The target was an ester cyclase from Oceanospirillales.

Target sequence: MSNENDNNKRLEKNKKLAEKFIELTWNQGKFNLAGSMVRRDFTYHLSLVNQTLSYDIAVQVIQTVREAMDDFEVMVEESIAEGNRVVTQSSFYGTLIKPIFGFSPSDKVVTFTTVSFWQFKKGQLQSLNTLLDIAELMNQVRREEKNLELDIAELVGV

Starting minibinder: SPDALFEFLADLVREYVDEDDDPAGALTEAEIELIFLLVMYDATELDLDPDDEDDVAVLKGMTKATVREFKEQKRREAERRRR

Backbone model:
């Protein structure tokens, strides 16, 4: 039926948009192009810091992580779509060469998993909520006790 | 259709290139053609439909952002050479 085919096409497009956004931001650092995919009221909630970020602040967070990692890569392992929502499971790979989030550098490759919830509206990204597998990360990197919580001002140099 | 997307993007790229006539960011025809190919590739990868209102918003945003990046890079290169 044509309505079922159109709905399936939209679901696949939303999954492709989520994957493209990850590629443009995390893997390529093309934040101006990625910004064309988000709504003006876009919000990014990151569970590690329990804070909601604007696009501009989210960009600074992403860039700080990218600069702290060597041989950095994000791979989308799986995506599921329903309605105007997408869920992605992604693997992050890299070597931590600068301290961030209270974690100290090491000479070993770190891998960790995120689950992200995407909300689309009128073909653009309205919101993003990312859950980090903290236990997996803590098992691989040295952590300073007092820096469990992310301080956005410290991260972006304010 | 592929033909409709091609025509839509060709017109859109030209529109955004012509919108800003700053000579420091002026693009060659080869650069304009490259912009078109890049945006066409992305639009095809994302299966964007120029007859879908929501997809048009994405096509416009992507194209405008891509043109701006090329012009800004051109301006930055010109500035570096003057130093």
């Amino acid at each position: 039926m044509s309505n079922e085919n159109d709905n399936n096409k939209r679901l696949e497009k939303n999954k492709k948009l989520a994957e493209k956004f990850i590629e443009l931001t995390w893997n390529q650092g093309k934040f101006n192009l990625a910004g064309s995919m988000v709504r003006r009221d876009f919000t990014y909630h990151l569970s590690l810091v329990n804070q909601t970020l604007s696009y501009d602040i989210a960009v600074q967070v992403i860039q700080t992580v990218r600069e702290a990692m060597d041989d950095f890569e994000v791979m989308v392992e799986e995506s599921i779509a329903e309605g105007n929502r997408v869920v992605t499971q992604s693997s992050f790979y890299g070597t931590l060469i600068k301290p961030i989030f209270g974690f100290s550098p090491s000479d070993k490759v770190v891998t960790f998993t995120t689950v992200s919830f995407w909300q689309f509206k009128k073909g653009q990204l309205q919101s993003l909520n990312t859950l980090l597998d903290i236990a997996e990360l803590m098992n691989q990197v040295r952590r300073e006790e007092k820096n469990l919580e992310l301080d956005i001002a410290e991260l972006v140099g304010v | 259709s592929p033909d409709a997307l091609f025509e839509f993007l060709a017109d859109l790229v030209r529109e955004y290139v012509d919108e800003d006539d700053d000579p420091a960011g002026a693009l060659t025809e080869a650069e304009i053609e490259l912009i078109f190919l890049l945006v066409m590739y992305d639009a095809t990868e994302l299966d964007l439909d120029p007859d879908d209102e929501d997809d048009v918003a994405v096509l416009k945003g992507m194209t405008k952002a891509t043109v701006r990046e090329f012009k800004e890079q051109k301006r930055r290169e010109a500035e570096r050479r003057r130093r």

All structures and binding effects here are model predictions and may differ from what experiments would show.

## Round 1: T66I

Carrying T66I, the complex was predicted to be less stable than with the starting binder, which remained the current lead. In binder helix 3, threonine had only grazed target L33, whereas isoleucine packed against it. The closer nonpolar contact did not explain the loss.

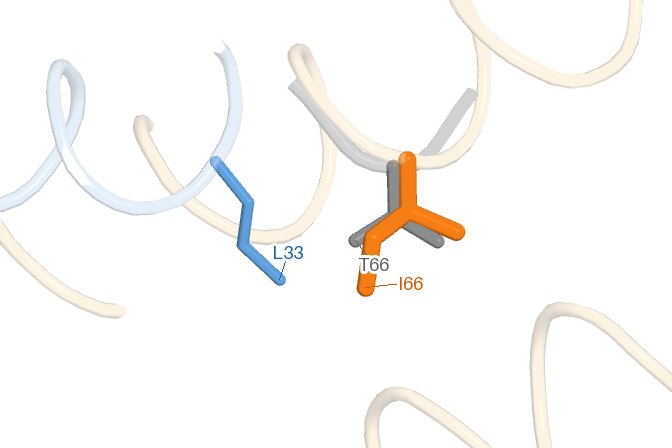
T66I beside target L33, with the old side chain gray, the new one orange and the target blue. Only one of the repeated predictions is pictured each time, with dashes for its possible hydrogen bonds; the text counts only contacts that most of the models share.

## Round 2: L46Y/G61N/A65M/E69Q

With L46Y/G61N/A65M/E69Q, the binder's modelled hold was far looser. The binder sat differently: L46 in helix 2 had rested on target K16 and L17, but tyrosine lay against K122 and G123. In helix 3, N61 hydrogen-bonded to target Q124 and the V38 backbone, M65 reached target M37, and Q69 lost the hydrogen bond to target N32. The larger side chains may not have fitted the original arrangement.

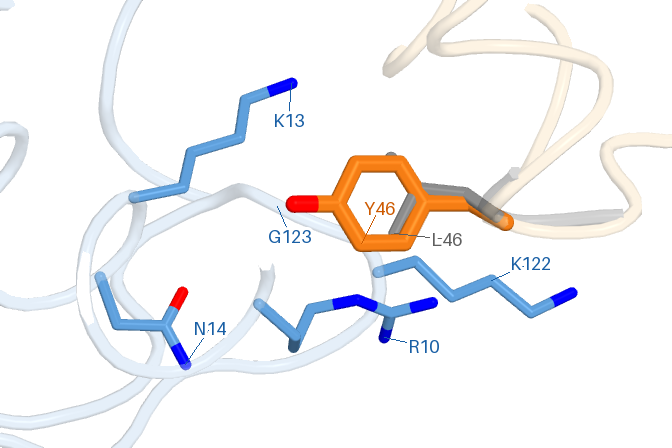
L46Y with target R10, K13, N14, K122 and G123, the old binder laid onto the new pose.

## Round 3: L46F/D54G/D55Y/E69D

Introduced together, L46F/D54G/D55Y/E69D were a large setback for predicted binding. The variant could not be placed reliably. In the current lead, D54 had touched target K122, and D55 had formed salt bridges with target R10 and K13. Removing acids from this basic patch was one plausible cause.

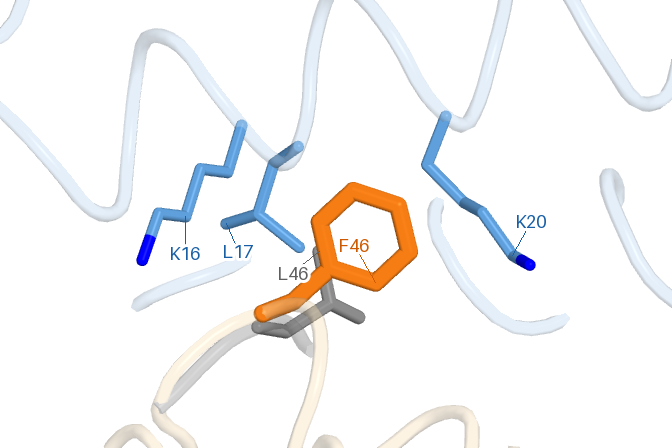
L46F laid onto the earlier pose, with target K16, L17 and K20.

## Round 4: D47G

For D47G, computed binding improved, and the variant became the current lead. The loop aspartate had packed against target K13 and made a backbone hydrogen bond with it; glycine scarcely reached that residue, while binder M62 gained contact with target M37. A more flexible loop may have let helix 3 settle better.

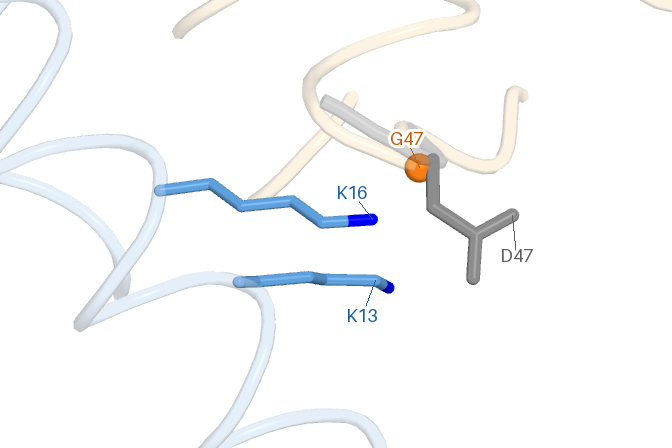
D47G with target K13 and K16.

## Round 5: A65M

Relative to the current lead, A65M greatly weakened the predicted association. Alanine had lain against target L33, and with methionine no dependable binding arrangement emerged. Since both are nonpolar, this lone replacement suggested that the position had little room for a longer side chain.

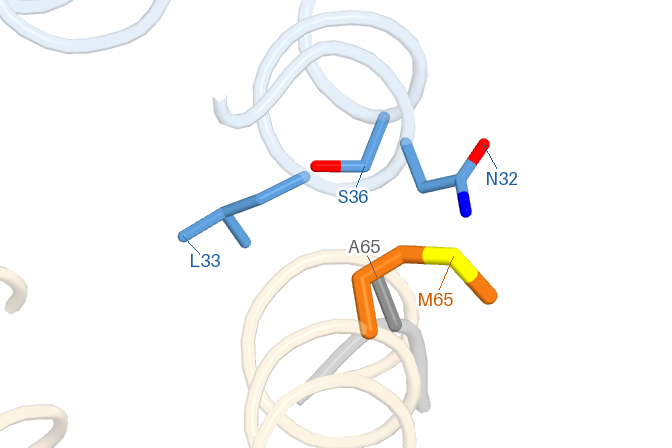
A65M with target N32, L33 and S36.

## Round 6: L46V/D55W/M62S/A65F

With L46V/D55W/M62S/A65F, the modelled complex appeared far less stable than the current lead. Its geometry was uncertain. The replacements shortened two nonpolar contact residues, removed the charge that paired with target R10 and K13, and put a ring where alanine had met target L33. Any of these could have contributed.

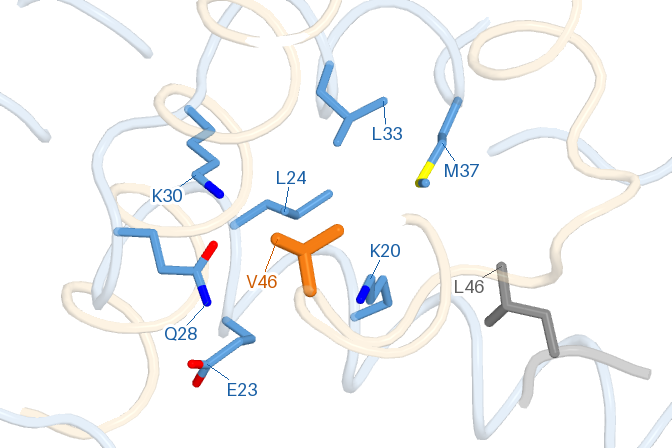
L46V laid onto the earlier pose, with target residues including K20, L24, L33 and M37.

## Round 7: E31D/V58L/E69D/Q73E

The effect of E31D/V58L/E69D/Q73E was a tighter predicted hold, and all four were carried forward. In helix 3, V58 had only brushed target G123 and Q124, whereas the longer leucine packed against the hydrophobic L17 and M37. D69 kept the hydrogen bond to target N32 and added packing there. Binder positions 31 and 73 made no lasting contact, so the gain probably arose at 58 or 69, though neither was tested alone.

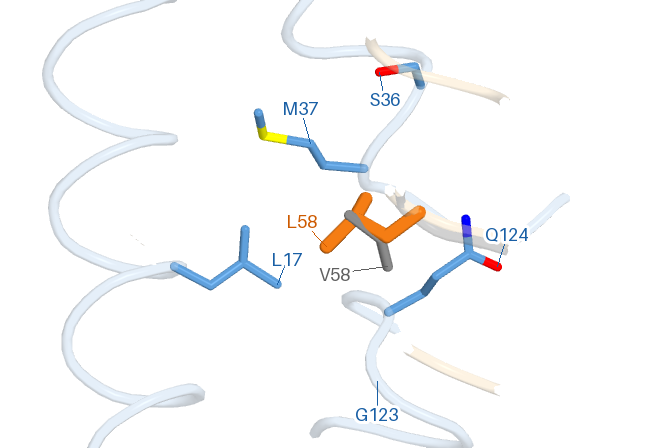
V58L with target L17, S36, M37, G123 and Q124.

## Round 8: L37E/V56A/T63S/T66I

In this binder, L37E/V56A/T63S/T66I was neutral for predicted binding and was not kept. The first three positions did not engage the target, and I66 again leaned on target L33. As in round 1, that contact came without an improvement.

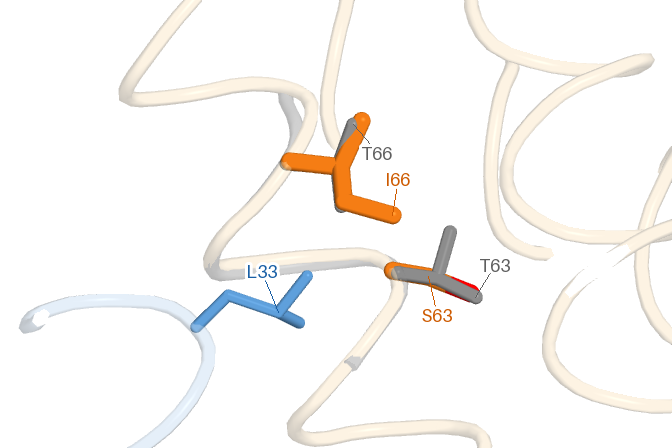
T66I and T63S with target L33.

## Round 9: E45A/D52S/L58Q

For E45A/D52S/L58Q, computed binding worsened sharply. No trustworthy placement was found. The binder lost the acids that had formed salt bridges, E45 in helix 2 with target K20 and loop residue D52 with target R10. A polar amide also replaced the leucine facing target L17 and M37, so both charge pairing and hydrophobic packing probably suffered.

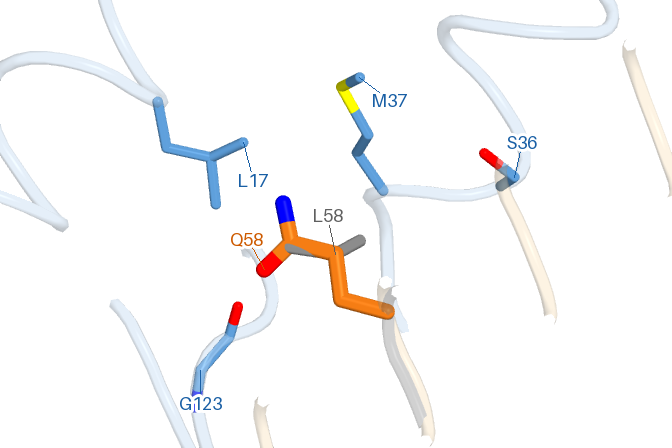
L58Q laid onto the earlier pose, with target L17, S36, M37 and G123.

## Round 10: E15K

Compared with the current lead, E15K left the predicted association essentially unaltered and was not adopted. Neither residue at this helix 1 position held on to the target, which may explain why reversing the charge was tolerated. Binder D55 lost its packing against target K13 at no evident cost.

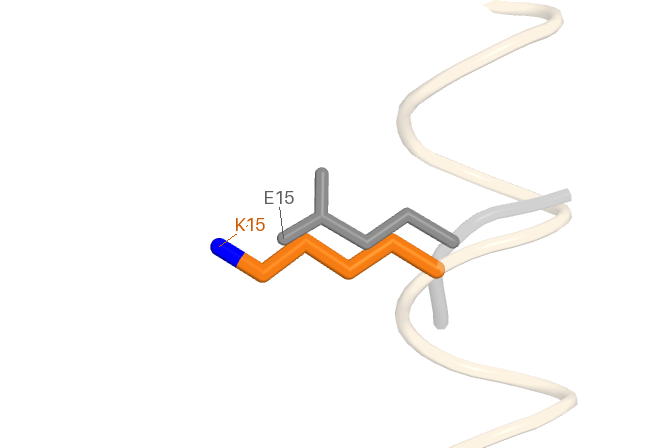
E15K, with no target residue close enough to draw.

## Round 11: D42E/L46E/D54S/L58M

Carrying D42E/L46E/D54S/L58M, the complex was predicted to be much less stable. Its new contacts could not be assigned. D42 had formed a salt bridge with target K20, D54 had met target K122, and the two leucines had shared target L17. Glutamate at 46 might seem suited to the nearby target K16 and K20, but leucine had probably been using their hydrocarbon stems. The four effects could not be separated.

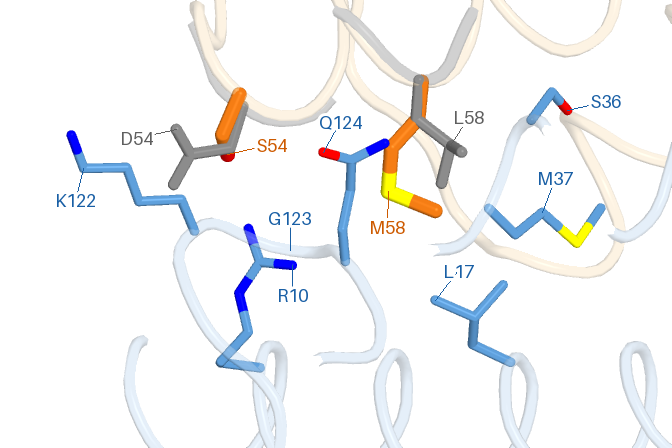
L58M and D54S laid onto the earlier pose, with target residues including R10, L17, M37 and K122.

## Round 12: F8E/D18N/L34Q

After F8E/D18N/L34Q, the modelled hold was neither appreciably tighter nor looser, and the current lead stayed. These positions in helices 1 and 2 had no persistent target contact before or after. Binder E72 gained a hydrogen bond to target N32 without apparent benefit.

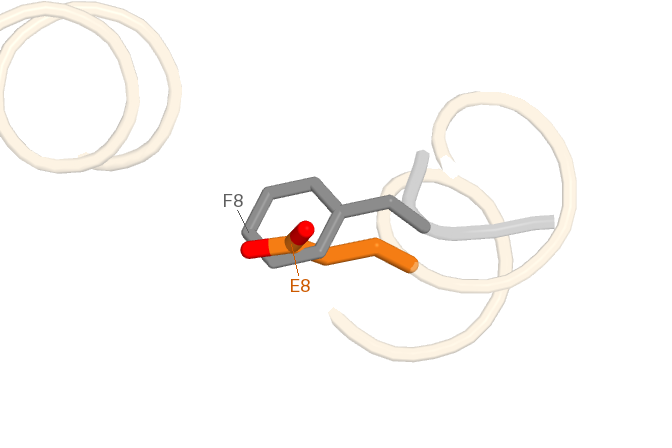
F8E, with no target residue near enough to show.

## Round 13: D49Y/D52S/L58V

Introducing D49Y/D52S/L58V was a major setback for predicted binding. Y49 lost a glancing loop contact with target K13. S52 gave up the salt bridge to target R10, and the unchanged D55 lost its own bridge to R10 and its packing on K13. Valine at 58 met target Q124 instead of L17 and M37, undoing the hydrophobic contact gained in round 7.

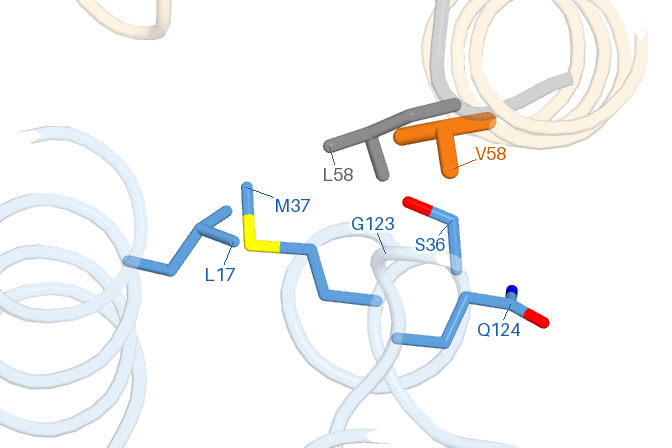
L58V with target L17, S36, M37, G123 and Q124.

## Round 14: D49E/D54E/M62L/D69G

With D49E/D54E/M62L/D69G, computed binding was far worse. E49 still only skimmed target K13, and E54 added a salt bridge to target R10. However, L62 kept target L33 without reaching M37, and G69 abandoned target N32. These losses apparently outweighed the new charge pair.

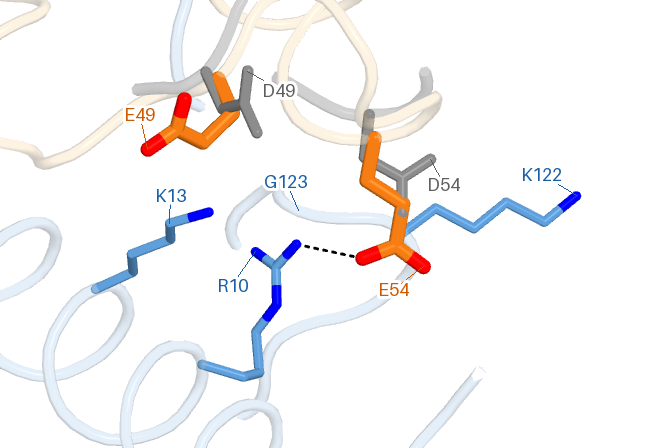
D54E and D49E with target R10, K13, K122 and G123.

## Round 15: D42Y/L46F/D55V/M62E

Against the current lead, D42Y/L46F/D55V/M62E severely weakened the predicted association. The binder found no well-defined position. It had lost acids paired with target R10, K13 and K20, and acquired one where methionine had covered target L33 and M37. This likely mismatched both the basic and the nonpolar surfaces, and the ring at 46 may have added crowding.

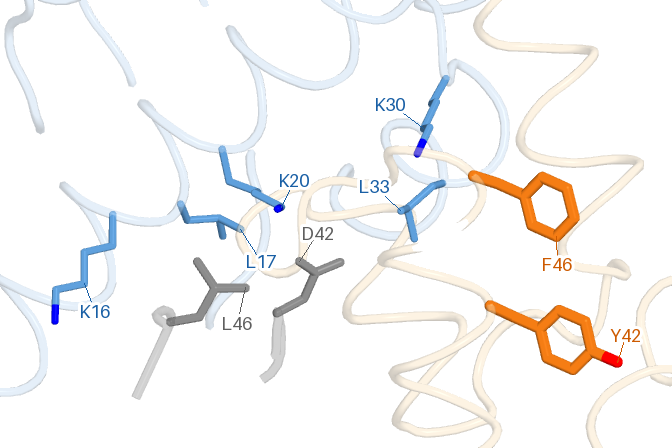
L46F and D42Y laid onto the earlier pose, with target K16, L17, K20, K30 and L33.

## Round 16: D3E/L38S/R68E

Carrying D3E/L38S/R68E, the modelled complex appeared more stable than the current lead, and all three were kept. In helix 3, R68 had made no lasting contact, whereas glutamate hydrogen-bonded to target N32. Binder positions 3 and 38 stayed out of contact. The new bond, perhaps with less repulsion from the target's basic residues, was a likely but unisolated explanation.

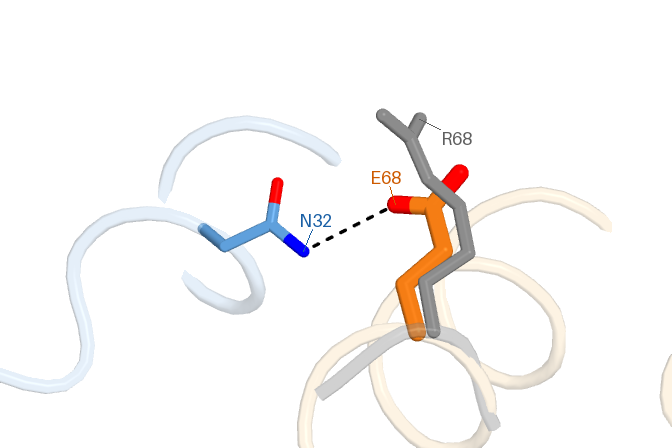
R68E with target N32.

## What the predictions favored

The best design came from round 16 and was predicted to bind far better than the start. It combined D47G, E31D/V58L/E69D/Q73E and D3E/L38S/R68E.

Final sequence: SPEALFEFLADLVREYVDEDDDPAGALTEADIELIFLSVMYDATELGLDPDDEDDVALLKGMTKATVEDFKEEKRREAERRRR

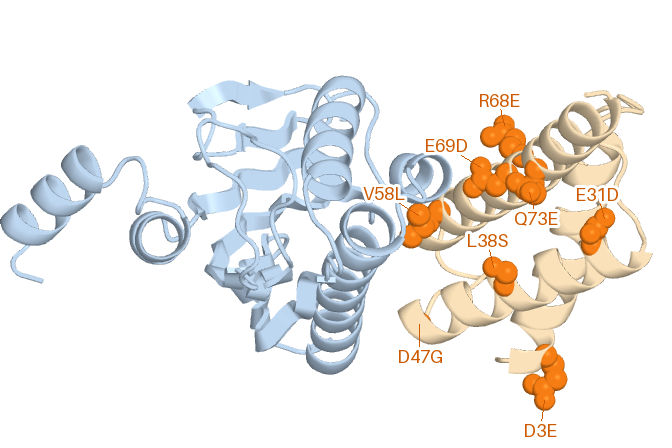
The final complex, with the target pale blue, the binder pale orange and side chains that differ from the start as orange spheres.

The predictions favored a closely fitted nonpolar center: binder L46 against target K16, L17 and K20, binder L58 against L17 and M37, binder M62 against L33 and M37, and a small alanine at 65 against L33. Around it they favored acids, with binder D42 and E45 facing target K20, D52 and D55 facing target R10, D55 also pairing with target K13, and D54 resting on target K122. Binder E68 and D69 supplied hydrogen bonds to target N32, and glycine suited the loop at 47.

The clearest single replacements to avoid were A65M and, less severely, T66I. Combinations that replaced L46, L58 or M62, or removed the salt-bridging acids, were all predicted to bind far worse, although individual blame remained uncertain.